# Nanobody replacements against a DUF4440 protein

The target is a DUF4440 domain-containing protein from Alphaproteobacteria, possibly one domain of the full protein. Its site combines a strand edge, a neighboring helical surface and a few loop residues.

Target sequence: MTQSSHLATLSDLNHNYVRSVDQADVKWFDQHLAQDFMNINPDGSRLDRAGFLAQIGRGSVVKEIREHDVKIRLLGDYAVIHARTSYQKPDGTEGAGWYTDDWQLRPEGWRCVSAHVSRS

Starting nanobody: QVQLQESGGGLVQAGGSLRLSCAGSGRSVSFNFMAWFRQAPGKEREFVSSILMDDGSAVYRDSVKGRFTIARDNAANAVYLQMNSLKPEDTAVYYCAALVPEDWKTYWGQGTQVTVSS

In silico complex, binder last:
């Protein structure tokens, strides 16, 4: 697979990650999170894969989450994705956040190994 | 230290029911979530259902919605999974998990086998 093909795949995975948070798509995460996945939530809580899956099914407290200014750094079989988010808060006002996600190419395909999310 | 013990697994024919139980011991500190996961042979462990221990709100994977019900008993530090309308594809080892949002840690039970025959 060429570098361009990996970047296209990671771009699609990044978009589906944001969609799946927004839509509480637990199945997508079951299929794309590494078994050793680690997450840091905006409030500083730290969840492994099982904890993240249990949380994501509850749905997001923010709505209409969109990613912007996506930067994908492809480092061989490893990739780091940085992006800004926009979303609607429960009070109807707009919010912003940022994330850094780490991906690794494994035999079964690209898997997310780490996520760190902040919100302002 | 948290220790979890599952029970209630067994062999049941398709369409039947089972109720799984999981009891925690070792600490009195409340968990944020308790959950059920399952693992079929040759497959990765997958999420089934979780319940927030504070308010009892529950979530389910789509394939078990309407058939499975998770419930809690905070006094017993326990969680239950009522499984109705069982299908052969529900065959797996079912694991209880207790989740606190620190140090990327999940406490796991040893698992209980559920086998659904056609």

Numbering is sequential along each chain rather than following an antibody scheme. None of these nanobodies has been made or assayed, so every structure and binding effect is a prediction.

Initially, the nanobody's CDR3 runs alongside target Arg46 to Asp48, while CDR1, CDR2 and the framework meet the helices. Each round modifies the current lead, the best design so far, and is compared with it.

## Round 1: F33Y/T106L

Phe33 in CDR1 rests against target Arg58. Thr106 in CDR3 hydrogen-bonds to target Asp48 and touches Ala50. The pair is predicted to be strongly deleterious and is dropped. No reliable pose emerges. Leucine lacks threonine's hydroxyl, a plausible cost beside an aspartate, but neither replacement is isolated.

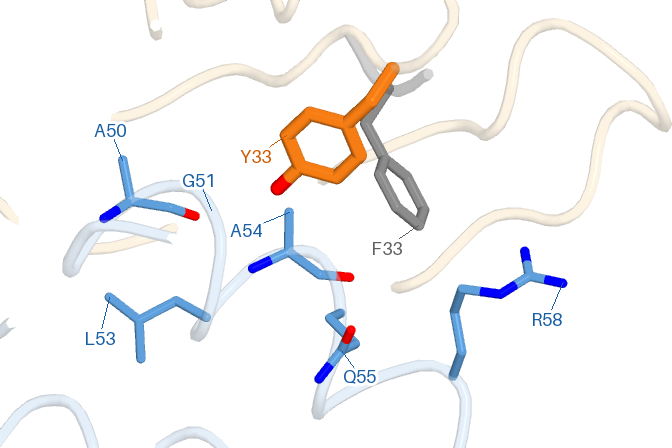
F33Y overlaid on the earlier pose near target Ala54, Gln55 and Arg58, with the old side chain gray, the new one orange and target residues blue. Only one of the repeated predictions is pictured each time, with dashes for its possible hydrogen bonds; the text counts only contacts that most of the models share.

## Round 2: P101A/E102G

Pro101 and Glu102 in CDR3 both form backbone hydrogen bonds with the main chain of target Arg46. The modelled interaction gets much weaker, so the current lead stays. The variant cannot be placed with confidence. Both replacements add backbone freedom, which may make the loop harder to hold against the strand.

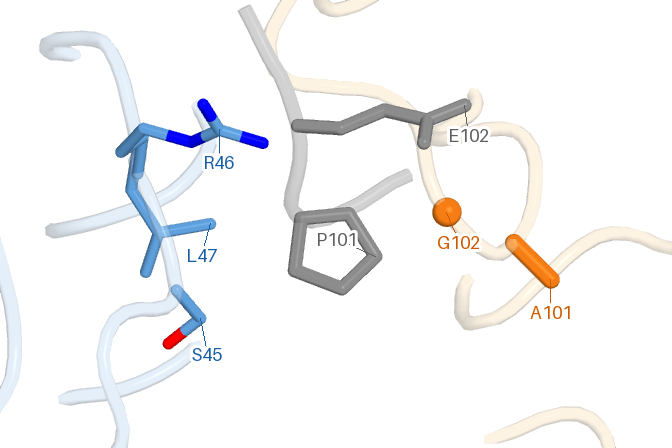
P101A/E102G overlaid on the earlier pose beside target Ser45, Arg46 and Leu47.

## Round 3: P101A/W104F

Pro101 pairs with the backbone of target Arg46. Trp104, also in CDR3, lies against target Met38, Ile40, Arg46, Leu47 and Asp48, and hydrogen-bonds to the backbones of Asn39 and Arg46. These replacements are predicted to diminish binding sharply and are discarded. The pose is uncertain. Phenylalanine is smaller and lacks the indole NH donor, though Ala101 may share the blame.

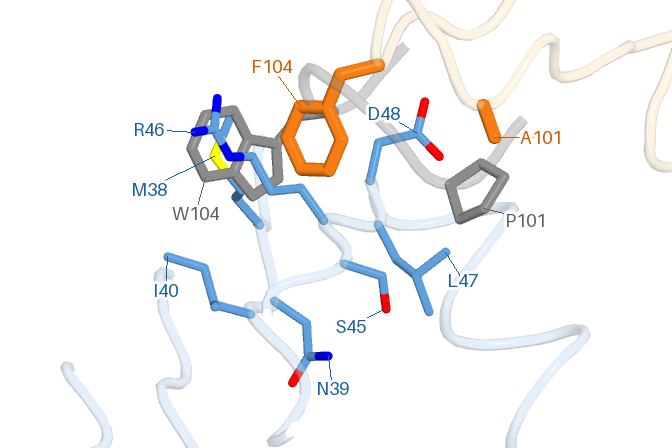
P101A/W104F near target Met38 to Ile40 and Ser45 to Asp48.

## Round 4: E102D

Glu102 meets target Arg46 backbone to backbone. Shortening it while keeping its charge is predicted to be neutral, and the current lead stands. Asp102 only grazes target Ser45 and Arg46, while framework Phe47 gains a backbone hydrogen bond to target Asp30. The loss and gain may offset each other.

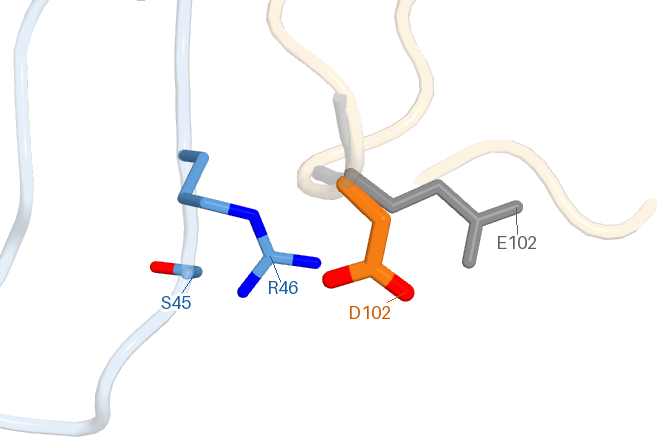
E102D beside target Ser45 and Arg46.

## Round 5: D103E

Asp103 in CDR3 has only marginal contact with target Arg46. Lengthening it makes the modelled interaction far weaker, and Asp103 stays. No dependable pose results, and the original contacts do not explain so large an effect.

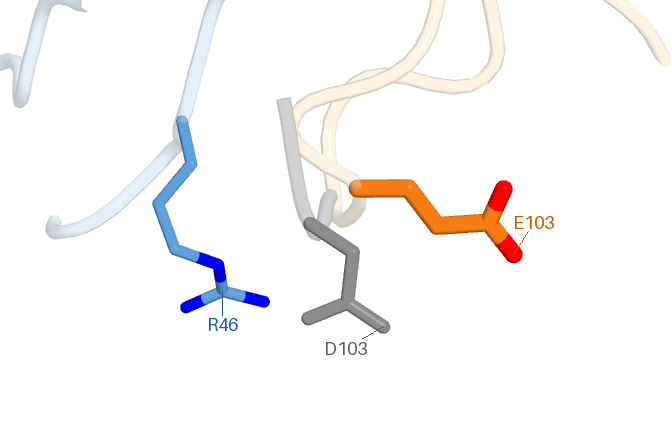
D103E near target Arg46.

## Round 6: L99I/E102D

Leu99 in CDR3 sits against target Ala50 and Gly51, and Glu102 bonds to the Arg46 backbone. Together the replacements are predicted to boost binding greatly, and both enter the current lead.

Ile99 contacts target Gly51, and Asp102 forms a salt bridge with Arg46. Binder Phe33 also reaches target Gln55, and binder Phe47 bonds through its backbone to target Asp30. Since E102D alone is neutral in the models, the gain probably requires Ile99, alone or in combination. Its branching near the backbone may steady the loop over the helix's small residues.

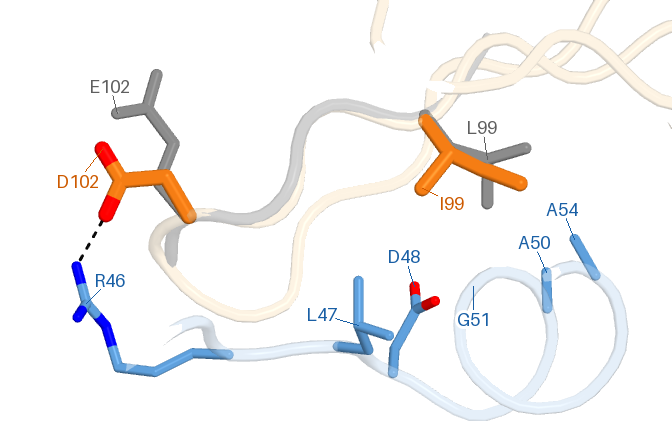
L99I/E102D near target Arg46 to Asp48, Ala50, Gly51 and Ala54.

## Round 7: D103E

Asp103 still just brushes target Arg46, now with Ile99 and Asp102 in the loop. This time glutamate is predicted to be neutral, and it is not adopted. Glu103 remains peripheral. Binder Asp102 trades its salt bridge for a backbone hydrogen bond to target Arg46, and binder Ser57 gains a backbone hydrogen bond to target Arg58. The contrast with round 5 suggests that tolerance depends on the surrounding loop.

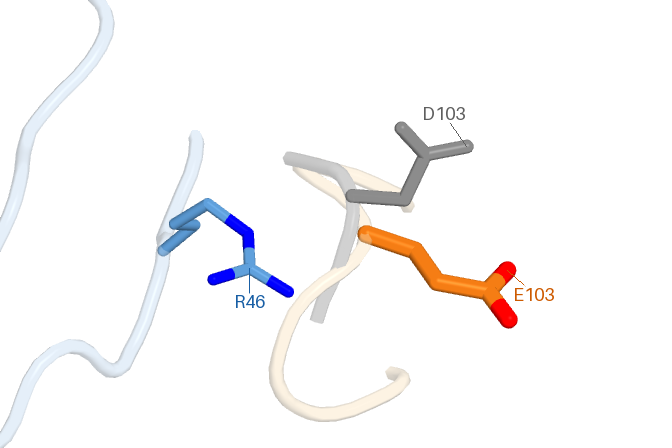
D103E alongside target Arg46.

## Round 8: P101A/W104S

Pro101 bonds to the backbone of target Arg46, while Trp104 spans the strand surface from Met38 to Asp48. A strongly deleterious effect is predicted, leaving the current lead in place. The model finds no convincing arrangement. Serine would leave most of the indole's footprint empty, although Ala101 again confounds the comparison.

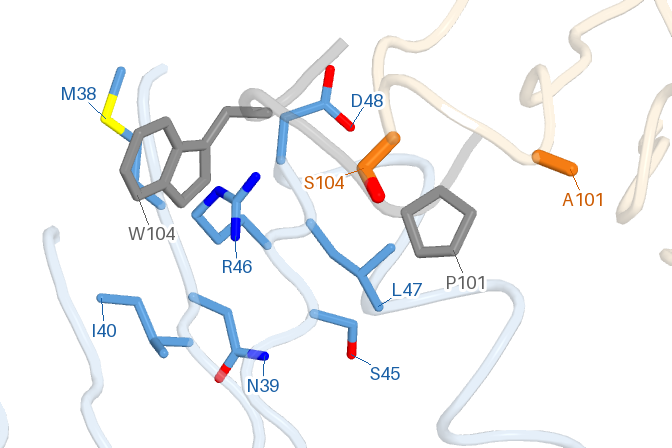
P101A/W104S overlaid on the earlier pose near target Met38 to Ile40 and Ser45 to Asp48.

## Round 9: P101K

Pro101's contact is its main-chain hydrogen bond to target Arg46. Lysine is predicted to be beneficial and is carried forward. Lys101 lies along target Ser45 and Leu47 without forming a salt bridge, so its long aliphatic stem probably supplies the gain. Proline's rigidity appears dispensable here.

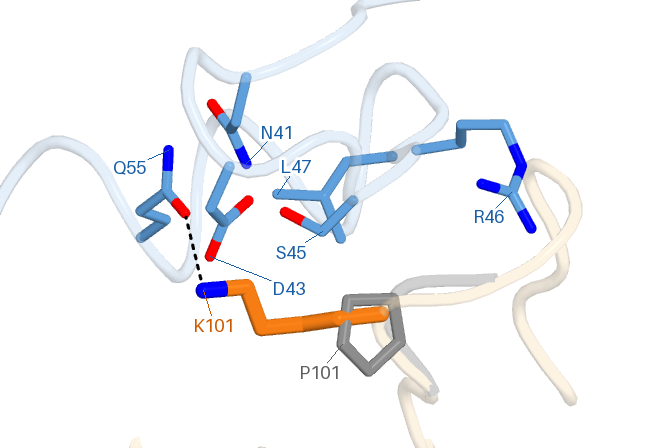
P101K near target Asp43, Ser45, Arg46 and Leu47.

## Round 10: F33Y/I99T

Phe33 covers target Ala54, Gln55 and Arg58, and Ile99 rests on Gly51. The modelled interaction weakens drastically, and neither replacement is kept. The binding geometry is unresolved. Threonine retains isoleucine's branching but is smaller and polar, which may suit this close helix contact poorly. Tyr33's share cannot be separated here.

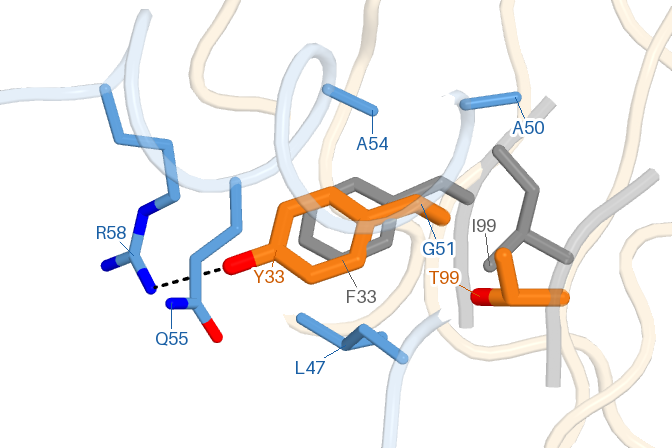
F33Y/I99T near target Ala50, Gly51, Ala54, Gln55 and Arg58.

## Round 11: T106H

Thr106 hydrogen-bonds to target Asp48 through both side chain and backbone, and sits against Ala50. Histidine is predicted to diminish binding severely, so threonine remains. There is no trustworthy pose. This single replacement shows that the position is sensitive: a bulky ring probably cannot reproduce the short reach of the hydroxyl.

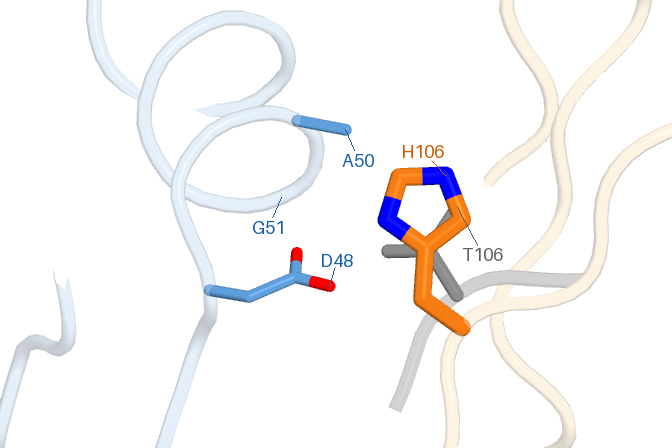
T106H overlaid on the earlier pose beside target Asp48, Ala50 and Gly51.

## Round 12: F33D

The Phe33 ring lies across target Ala54, Gln55 and Arg58. With aspartate, the modelled interaction gets stronger, and the variant becomes the current lead. Asp33 forms a salt bridge with target Arg58. Binder Phe47 and Ser50 lose their contacts with target Ala54, including Ser50's hydrogen bond, but the charge pairing seems to outweigh this.

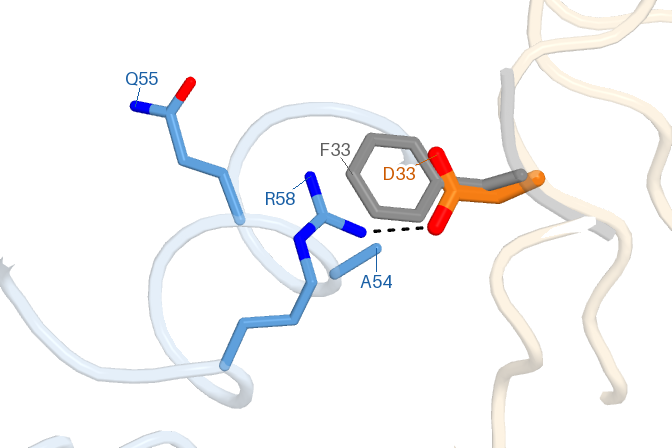
F33D beside target Ala54, Gln55 and Arg58.

## Round 13: K101L/W104H

Lys101 contacts target Ser45 and Leu47 and bonds to the Arg46 backbone. Trp104 covers the patch around target Met38 and Ile40. The combination is predicted to be highly deleterious and is set aside. Leu101 scarcely reaches target Arg46 and Leu47, while His104 keeps only packing and a hydrogen bond with Arg46. Both side chains cover less of the strands, so both probably contribute.

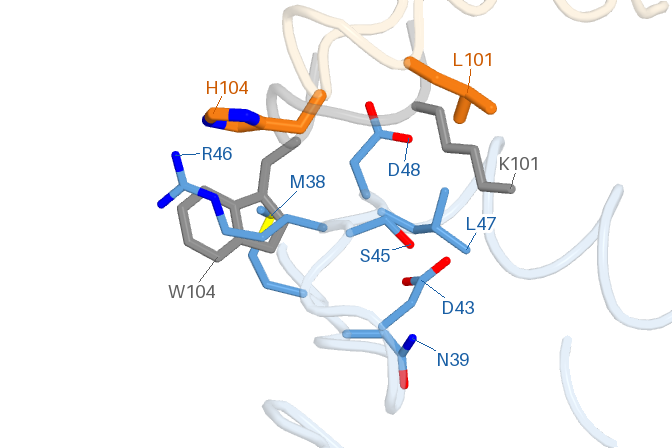
K101L/W104H near target Met38, Asn39 and Ser45 to Asp48.

## Round 14: S50T/T106V

Ser50 in CDR2 now hardly meets target Ala54, while Thr106 keeps its bonds to Asp48 and its contact with Ala50. Binding is predicted to diminish steeply, and the current lead is retained. No pose is well supported. Valine matches threonine's shape without the hydroxyl, pointing again to the Asp48 hydrogen bond, though Thr50 could also interfere.

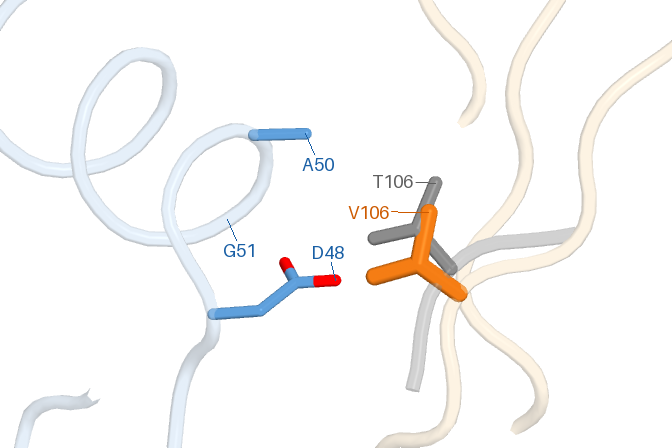
T106V overlaid on the earlier pose near target Asp48, Ala50 and Gly51.

## Round 15: D33Y

Asp33 holds the salt bridge to target Arg58. Tyrosine leaves the modelled interaction about as strong, so aspartate stays.

Tyr33 spreads over target Ala54, Gln55 and Arg58. Binder Ser50 regains its packing and hydrogen bond with target Ala54, and binder Ser57 bonds to Arg58, but binder Lys101 loses its backbone bond to target Arg46. Packing apparently substitutes for charge pairing. This tolerance suggests that Leu106 and Thr99 were the larger problems in rounds 1 and 10, although the backgrounds differ.

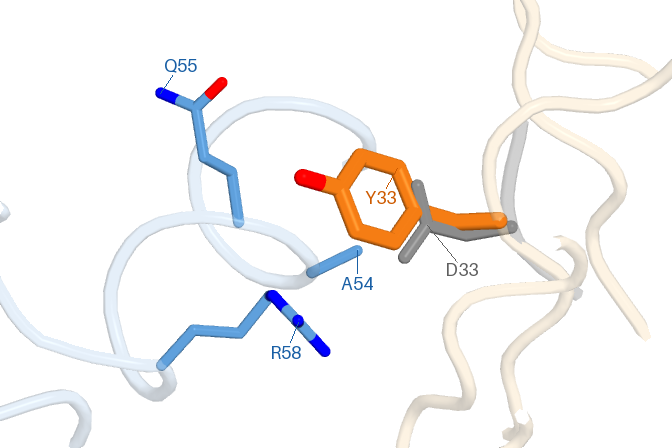
D33Y beside target Ala54, Gln55 and Arg58.

## Round 16: K105Y

Lys105 in CDR3 lightly touches target Asp48. Tyrosine is predicted to be deleterious and is not kept. Tyr105 makes equally little contact, but neighboring Trp104 loses its backbone hydrogen bond to target Arg46. The ring may shift the loop, and losing a positive charge near Asp48 may also matter.

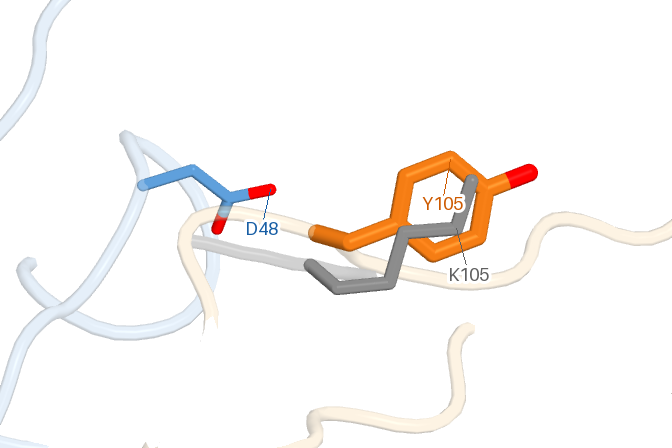
K105Y near target Asp48.

## Round 17: K101R

Lys101 lies against target Ser45 and Leu47 and pairs with the Arg46 backbone. The prediction for arginine is neutral, so lysine is retained. Arg101 preserves those contacts and adds a salt bridge to target Asp43 and hydrogen bonds to Ser45 and Gln55. These extra bonds may only repay the cost of ordering and desolvating the side chain.

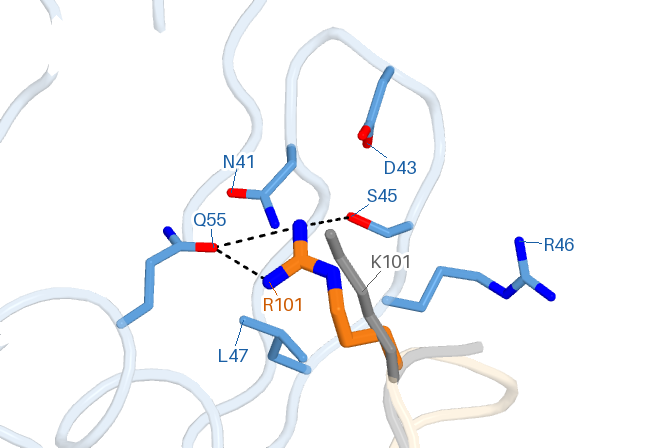
K101R near target Asp43, Ser45, Leu47 and Gln55.

## What the predictions favor

The best design is the lead from round 12, carrying F33D/L99I/P101K/E102D. Its interface is modelled with confidence, and it is predicted to bind far better than the starting nanobody.

Final nanobody: QVQLQESGGGLVQAGGSLRLSCAGSGRSVSFNDMAWFRQAPGKEREFVSSILMDDGSAVYRDSVKGRFTIARDNAANAVYLQMNSLKPEDTAVYYCAAIVKDDWKTYWGQGTQVTVSS

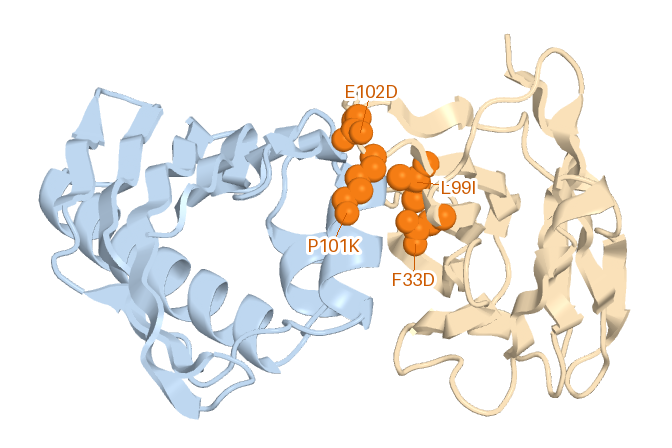
The final complex, with the target pale blue, the nanobody pale orange and side chains that differ from the start as orange spheres.

Along the target's strands, the predictions favor a CDR3 that pairs with the Arg46 backbone. Binder position 104 suits tryptophan, which covers target Met38 and Ile40, and position 106 suits threonine, whose hydroxyl reaches Asp48. Position 101 favors lysine or arginine, long enough to lie along target Ser45 and Leu47. Asp102 accompanies the largest predicted gain, but its salt bridge is absent from the final model.

On the helices, the predictions favor isoleucine at binder position 99 over target Ala50 and Gly51, and either aspartate or tyrosine at 33 against target Arg58. The framework supports this with Phe37 and Phe47 against target Leu53, and Arg61 paired with target Asp30, though these positions were never varied.

The models argue against histidine at binder position 106 and tyrosine at 105. On evidence from paired replacements only, they also discourage shrinking Trp104, removing the Thr106 hydroxyl, making position 99 polar, or combining alanine at 101 with glycine at 102.